# Side-chain requirements of a minibinder against a RelE/ParE family toxin

The target was a type II toxin-antitoxin system RelE/ParE family toxin from Actinomycetes, possibly a single domain of it, with the sequence: MAQIEALPKDALASLAEVRVVLELNPWGGPPLHRRNPDASIRVRTFGQEGQGLVVYLILEDQRRVEILRVTWLD

The starting design was a 79-residue minibinder: PSRRTAKRIYKELKKWAKKNGFSAEMVIERGFVLFTLKKGGKIMYIPFPTDSNDFPVLRFGMTKKEVKEIVEIVEKQLQ

The two are predicted to dock like this:
Amino acid sequence: MAQIEALPKDALASLAEVRVVLELNPWGGPPLHRRNPDASIRVRTFGQEGQGLVVYLILEDQRRVEILRVTWLD
Amino acid sequence: PSRRTAKRIYKELKKWAKKNGFSAEMVIERGFVLFTLKKGGKIMYIPFPTDSNDFPVLRFGMTKKEVKEIVEIVEKQLQ
Repeated sequence: MAQIEALPKDALASLAEVRVVLELNPWGGPPLHRRNPDASIRVRTFGQEGQGLVVYLILEDQRRVEILRVTWLD
Repeated sequence: PSRRTAKRIYKELKKWAKKNGFSAEMVIERGFVLFTLKKGGKIMYIPFPTDSNDFPVLRFGMTKKEVKEIVEIVEKQLQ
């Protein structure tokens, strides 16, 4: 969460949009451990030019995702 | 990859990046090392788990040749 607070406003808006996508289709992002297609840790890019990367954890028993890391290339 | 191997990868990625007009960055995160290559609208992310010798690739605007060359550089350091 602390990394999210340091992001510029445009990055925060784009992240909020992708978070909705993650909640609706959490398994759509590639796994961080790509040899394990059932891995709960996933990666996805965001931003109009792909300048954002989010690493997230699928919490299937809670039916939600948790953001683990966010990177934004300004 | 190990921290030592990640530094070797980064050195080689920086060489490729300089030759091809890209910037290259390495960031150590909890559980993975993130390599990023960027040139204008071209972006490649390699979020490489520290407990694996296999890695995903996420790319934008890159040619197949550019991606292949970068992947081969990374794979060579794992041998």

The site combined strands and loops of the target. Its middle offered the nonpolar side chains of Leu32, Val43, Leu53, Val55 and Leu73, together with Thr45 and Thr71. Around these lay Arg69, a basic loop carrying His33, Arg34 and Arg35, the Gln48–Gln51 loop, and the terminal Asp74. The binder met this surface with four strands and the loop between its third and fourth strands.

All complexes described here were computed models, and the binding outcomes drawn from them were predictions rather than measurements. Each design was made from, and compared with, the best one up to that point, termed the reference.

## The basic loop and Arg69

The first design, Asp54Glu, lengthened a binder loop residue that formed salt bridges with target Arg34 and Arg35. Following this mutation, the binder was predicted to bind less tightly, and the starting design remained the reference. No reliable bound arrangement emerged. Since the charge was conserved, the extra methylene probably placed the carboxylate less favorably or disturbed the loop.

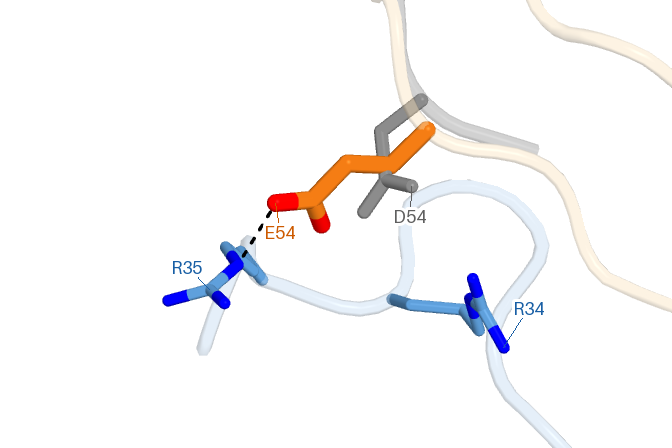
Asp54Glu beside target Arg34 and Arg35, with the old side chain in gray, the new one in orange and target residues in blue. The close-ups each come from a single predicted structure, whose polar contacts are dashed; a bond that most other predictions lack is treated as absent in the text.

Pro49Trp+Phe55Asp replaced a third-strand proline that rested against target Leu32 and His33, and a loop phenylalanine whose backbone hydrogen-bonded to target Arg34. With both present, the binder's modeled hold loosened, and the pair was dropped. The new contacts could not be assigned. A bulky indole may have crowded the proline's niche, or the aspartate may have altered the loop, but the two effects were not separable.

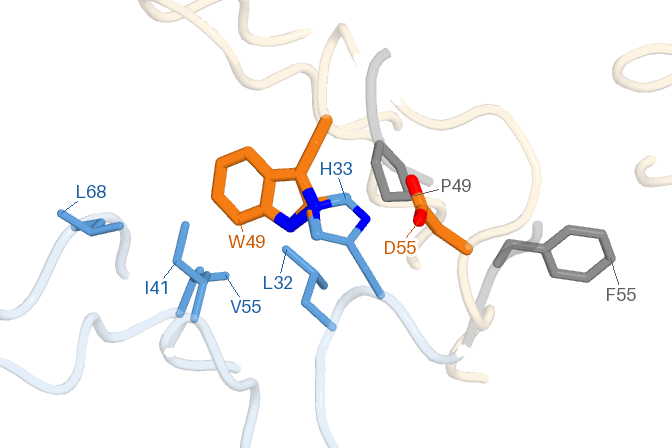
Pro49Trp+Phe55Asp with target Leu32, His33, Ile41, Val55 and Leu68.

Glu29Arg+Phe60Leu changed the binder's first-strand salt-bridge partner for target Arg69, along with a fourth-strand ring lying against target Thr45 and Gly50. Under these mutations, the predicted interface became weaker, and neither was kept. The binder's placement was uncertain. Repulsion between the new arginine and target Arg69 was a plausible cause, although the leucine could also have contributed.

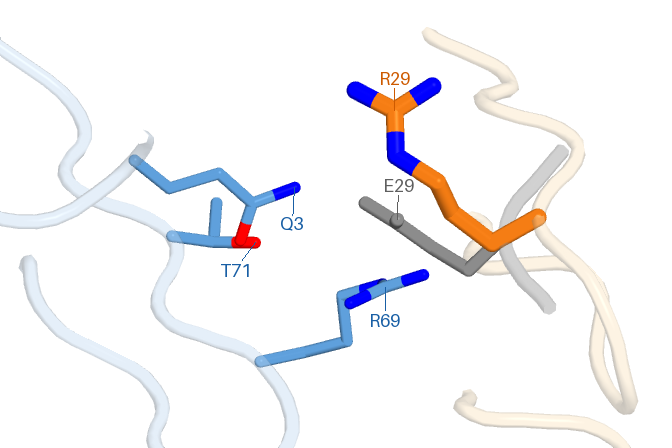
Glu29Arg, superimposed on the earlier design's pose, with target Gln3, Arg69 and Thr71.

## The margins of the interface

Phe60Gln alone put a polar amide in place of the ring that touched target Thr45 and Gly50. Predicted affinity was essentially unaltered, so the reference retained phenylalanine. The glutamine lay against target Glu49 and hydrogen-bonded to the backbone of Glu49 and Gly50. These polar contacts apparently compensated for the lost aromatic packing.

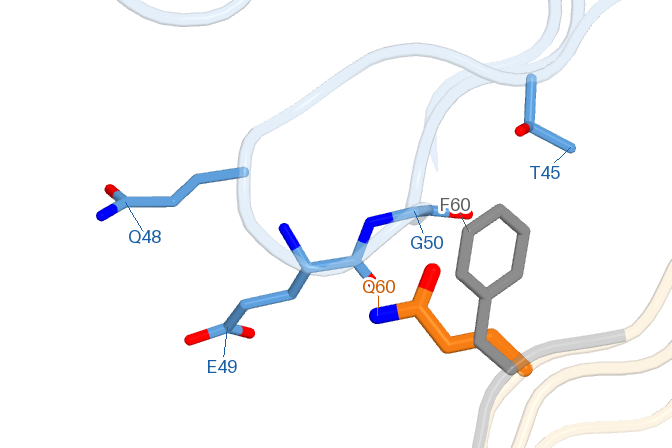
Phe60Gln with target Thr45, Gln48, Glu49 and Gly50.

Ser2Asp added a negative charge near the binder's amino terminus, where serine had no persistent contact with the target. Following this mutation, the binder was expected to bind about as tightly as the reference, which stayed unchanged. Aspartate also made no lasting contact, consistent with a position outside the interface. Elsewhere, binder Leu58 gained a contact with target Leu53 without evident benefit.

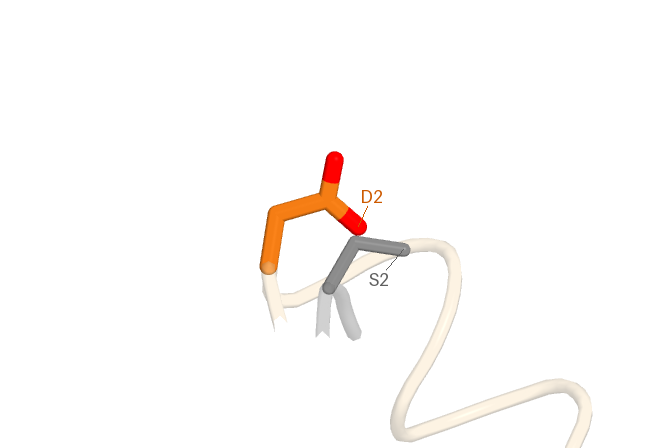
Ser2Asp, with no target residue near enough to be drawn.

Phe55Glu made an acidic residue of the loop phenylalanine that reached target Arg34 through a backbone hydrogen bond. With glutamate present, the computed hold on the target loosened, and the mutation was set aside. The model gave no dependable complex. Glutamate could in principle make the same backbone bond, so the contacts did not explain the loss; the phenyl ring may have helped to shape the binder's loop.

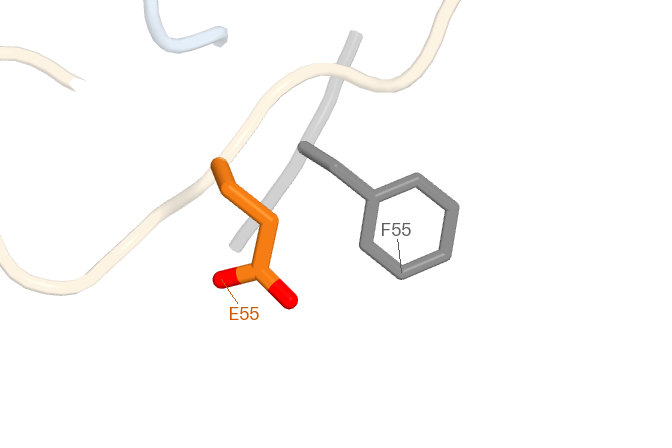
Phe55Glu, with no target residue within drawing distance.

## The central strands and their flanks

Phe32Lys+Phe55Trp altered a second-strand ring seated against target Leu32, Val55 and Arg69, and again the residue whose backbone bonded to target Arg34. Under this pair, the modeled interface became weaker, and both phenylalanines were retained. No well-defined binding mode was obtained. Lysine would bring a positive charge to a nonpolar patch beside an arginine, a likely penalty, but tryptophan may also have fitted the loop poorly.

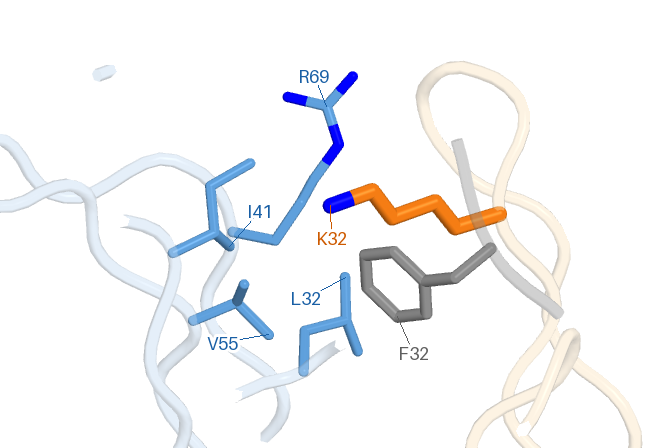
Phe32Lys, overlaid on the earlier design's pose, with target Leu32, Ile41, Val55 and Arg69.

Tyr45Phe removed the hydroxyl from a third-strand residue that contacted target Thr45, Gly50, Leu53 and Leu73 and hydrogen-bonded to the backbone of Gly50, Gln51 and Gly52. Predicted affinity improved, and this design became the reference. The phenylalanine nestled among target Thr45, Gln51, Gly52, Leu53 and Leu73, while binder Phe60 exchanged its contact with target Thr45 for one with Glu49. Burying a hydroxyl costs its interactions with water, and the tyrosine's hydrogen bonds may not have repaid that cost.

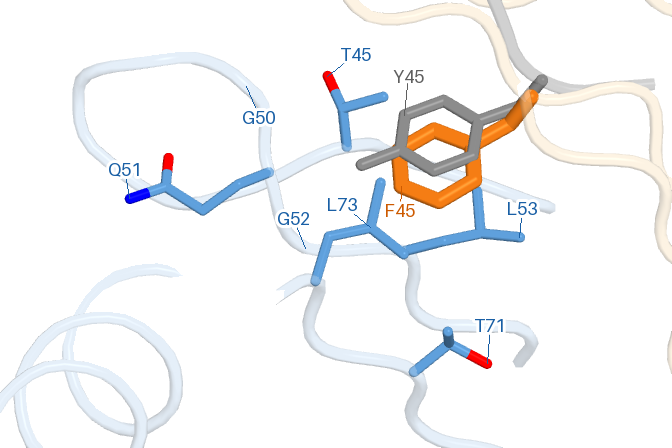
Tyr45Phe with target Thr45, Gly50, Gln51, Gly52, Leu53, Thr71 and Leu73.

On this background, Glu29Ser substituted a short, neutral side chain for the glutamate paired with target Arg69. Following the mutation, the binder was predicted to bind far less tightly, and glutamate was kept. The variant could not be placed reliably on the target. Loss of the salt bridge was the simplest explanation, and it agreed with the earlier design that carried arginine here.

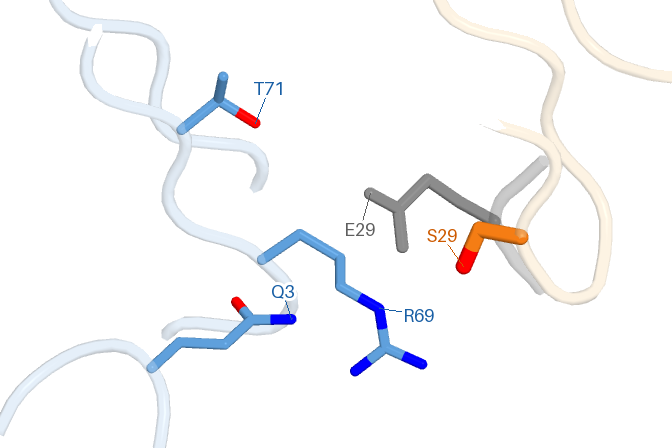
Glu29Ser, laid onto the earlier design's pose, with target Gln3, Arg69 and Thr71.

Phe45His introduced an imidazole where the phenyl ring met target Thr45, Gln51, Gly52, Leu53 and Leu73. With histidine present, the binder's predicted hold loosened greatly, leaving the reference unchanged. No trustworthy contacts could be read from the model. Histidine is smaller and more polar than phenylalanine, and together with the tyrosine comparison this suggested that the pocket preferred a wholly nonpolar ring.

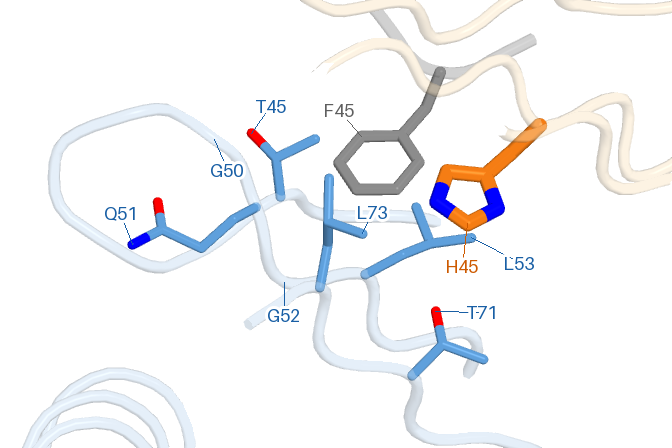
Phe45His with target Thr45, Gly50, Gln51, Gly52, Leu53, Thr71 and Leu73.

Met26Leu exchanged hydrophobic residues at a first-strand position with no stable target contact. Under this mutation, the computed interface became neither appreciably stronger nor weaker, and methionine stayed. Leucine likewise did not engage the target, although binder Pro47 gained a contact with target Val43. The binder presumably tolerated a conservative change away from its binding face.

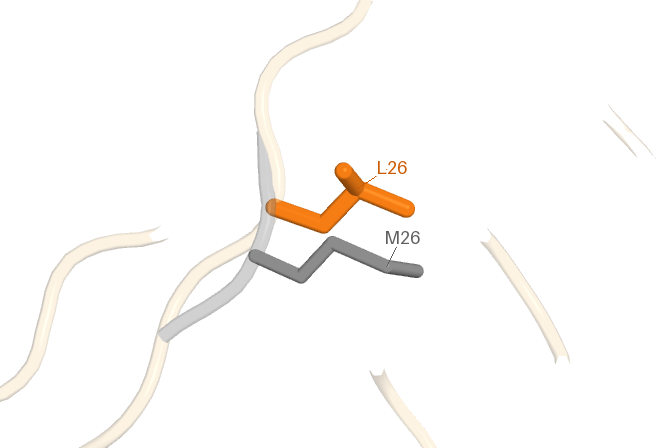
Met26Leu, with no target residue close enough to appear.

Leu58Tyr enlarged a fourth-strand residue that lay against target Val43 and Thr45. Predicted affinity was severely compromised, and the mutation was discarded. The bound geometry was left unresolved. A long, rigid phenol may have been too large for a space that accommodated leucine, holding the neighboring surfaces apart.

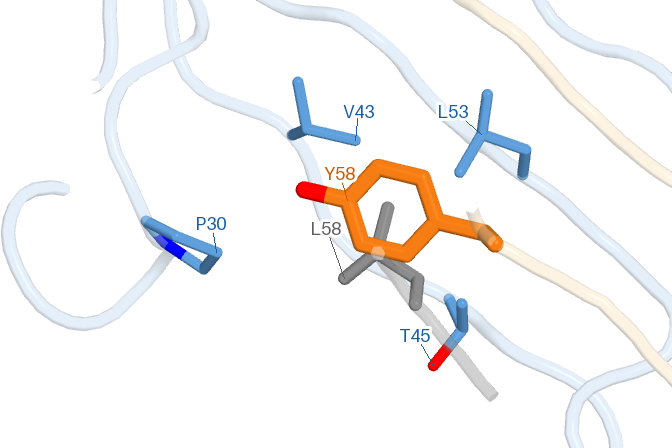
Leu58Tyr with target Pro30, Val43, Thr45 and Leu53.

## The acidic rim and the Leu32 patch

Gly41Lys+Pro56Leu changed two binder loop residues: a glycine without a consistent target contact and a proline that touched target Arg34. Following these mutations, the binder was predicted to bind more tightly, and both entered the reference. Lys41 lay against target Glu49, while Leu56 reached target Pro30, Arg34 and Val43. Binder Leu58 lost its contact with target Val43, and binder Phe60 traded target Glu49 for Thr45. Charge complementarity from the lysine, though without a modeled salt bridge, and broader packing by the leucine were both plausible contributors; neither was tested alone.

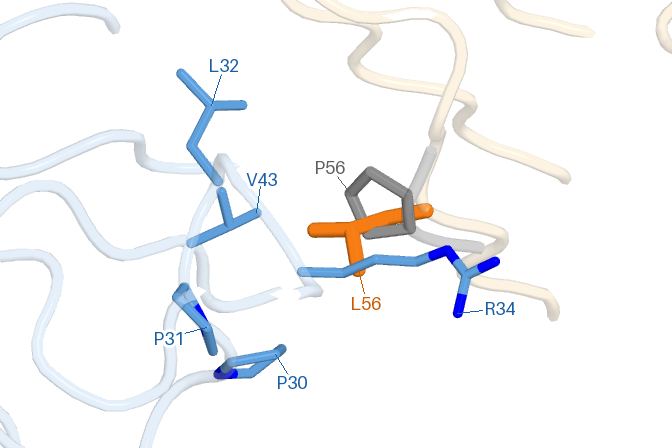
Pro56Leu with target Pro30, Pro31, Leu32, Arg34 and Val43.

Ser23Arg placed a long, basic side chain on the first strand, where serine had made no sustained contact with the target. With arginine present, the modeled hold tightened, and the mutation was carried forward. The arginine only grazed target Asp74. So slight a contact explained little, although longer-range attraction to this acidic end of the target may have helped.

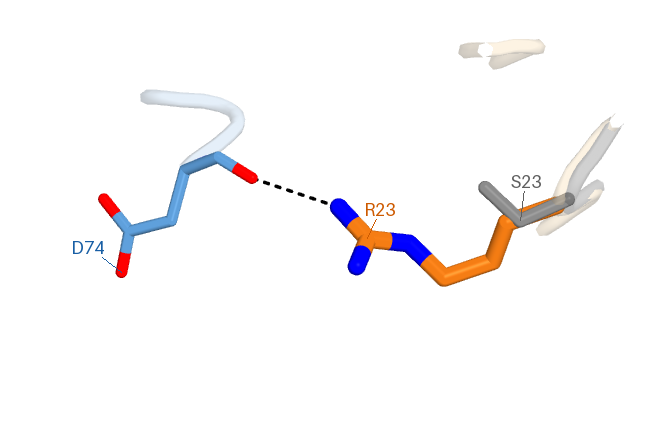
Ser23Arg with target Asp74.

Phe60Lys replaced the fourth-strand ring, which in the current reference rested on target Gly50. Under this mutation, the predicted interface became stronger, giving a new reference. Lysine hydrogen-bonded to the backbone of target Gln48 and ran alongside Glu49. Glutamine had also bonded to this loop's backbone, on an earlier background and without a net gain, so the positive charge near the glutamate may have made the difference.

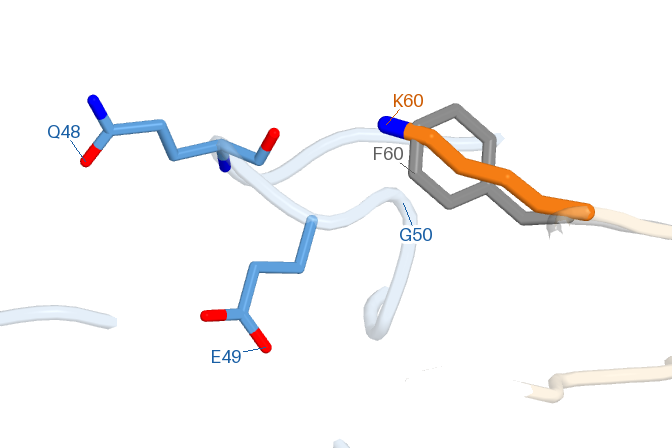
Phe60Lys with target Gln48, Glu49 and Gly50.

Pro47Val put a β-branched residue in place of a third-strand proline that touched target Leu32. Predicted affinity was strongly compromised, and proline was retained. Valine still touched target Leu32, and binder Leu56 picked up a contact with target Pro30, so the contacts did not account for the decline. Proline's restricted backbone may have maintained a strand shape that suited the target.

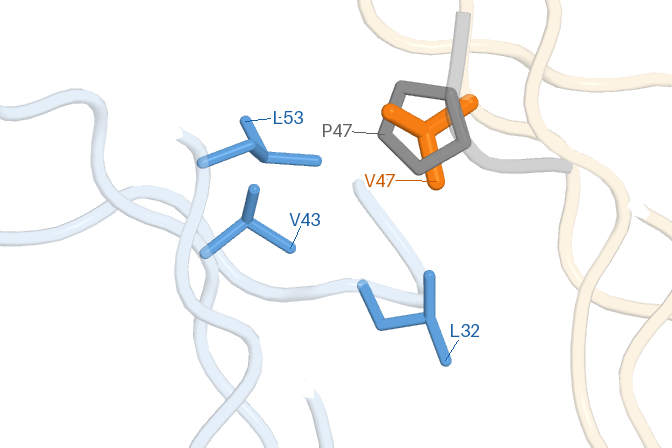
Pro47Val with target Leu32, Val43 and Leu53.

## The interface as a whole

The best design overall carried Ser23Arg+Gly41Lys+Tyr45Phe+Pro56Leu+Phe60Lys and ranked far above the start in predicted binding. Its sequence was: PSRRTAKRIYKELKKWAKKNGFRAEMVIERGFVLFTLKKGKKIMFIPFPTDSNDFLVLRKGMTKKEVKEIVEIVEKQLQ

Its modeled interface was well defined. In this complex, binder Arg23 hydrogen-bonded to the backbone of target Asp74, binder Lys38 lay against target Leu73 and Asp74, and binder Leu56 contacted target Leu32 and Arg34.

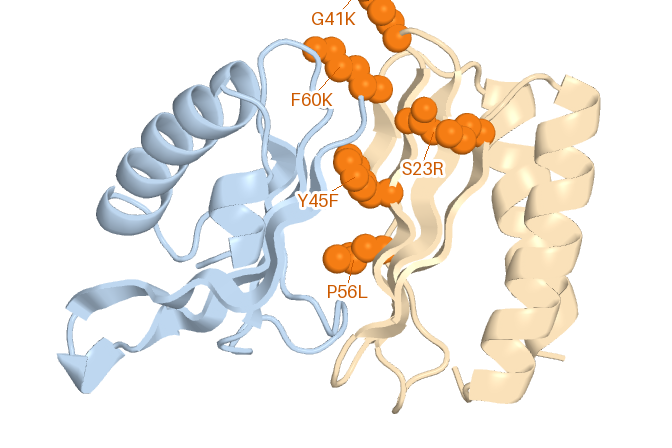
The whole final complex, with the target in pale blue, the binder in pale orange and the side chains that differ from the start as orange spheres.

The predictions favored a nonpolar center with closely fitted side chains. The clearest preferences were phenylalanine at binder position 45, beside target Leu53 and Leu73; leucine at 58, against target Val43 and Thr45; and proline at 47, against target Leu32. Binder Phe32, Pro49 and Leu56 extended this surface, although they were varied only in paired mutations. Binder Leu34, Thr36, Ile43 and Asp51 also made contacts but were never varied.

Around the center, the predictions favored complementary charges. The target's basic side was best met by glutamate at binder position 29, facing Arg69, and aspartate at 54, facing Arg34 and Arg35. Its acidic rim at Glu49 and Asp74 suited binder Lys60, Arg23 and possibly Lys41. The changes to avoid in the binder were removing the acid at 29, lengthening it at 54, placing a polar ring at 45 or a bulky one at 58, exchanging Pro47 for valine, and making Phe55 acidic, despite the target arginines nearby.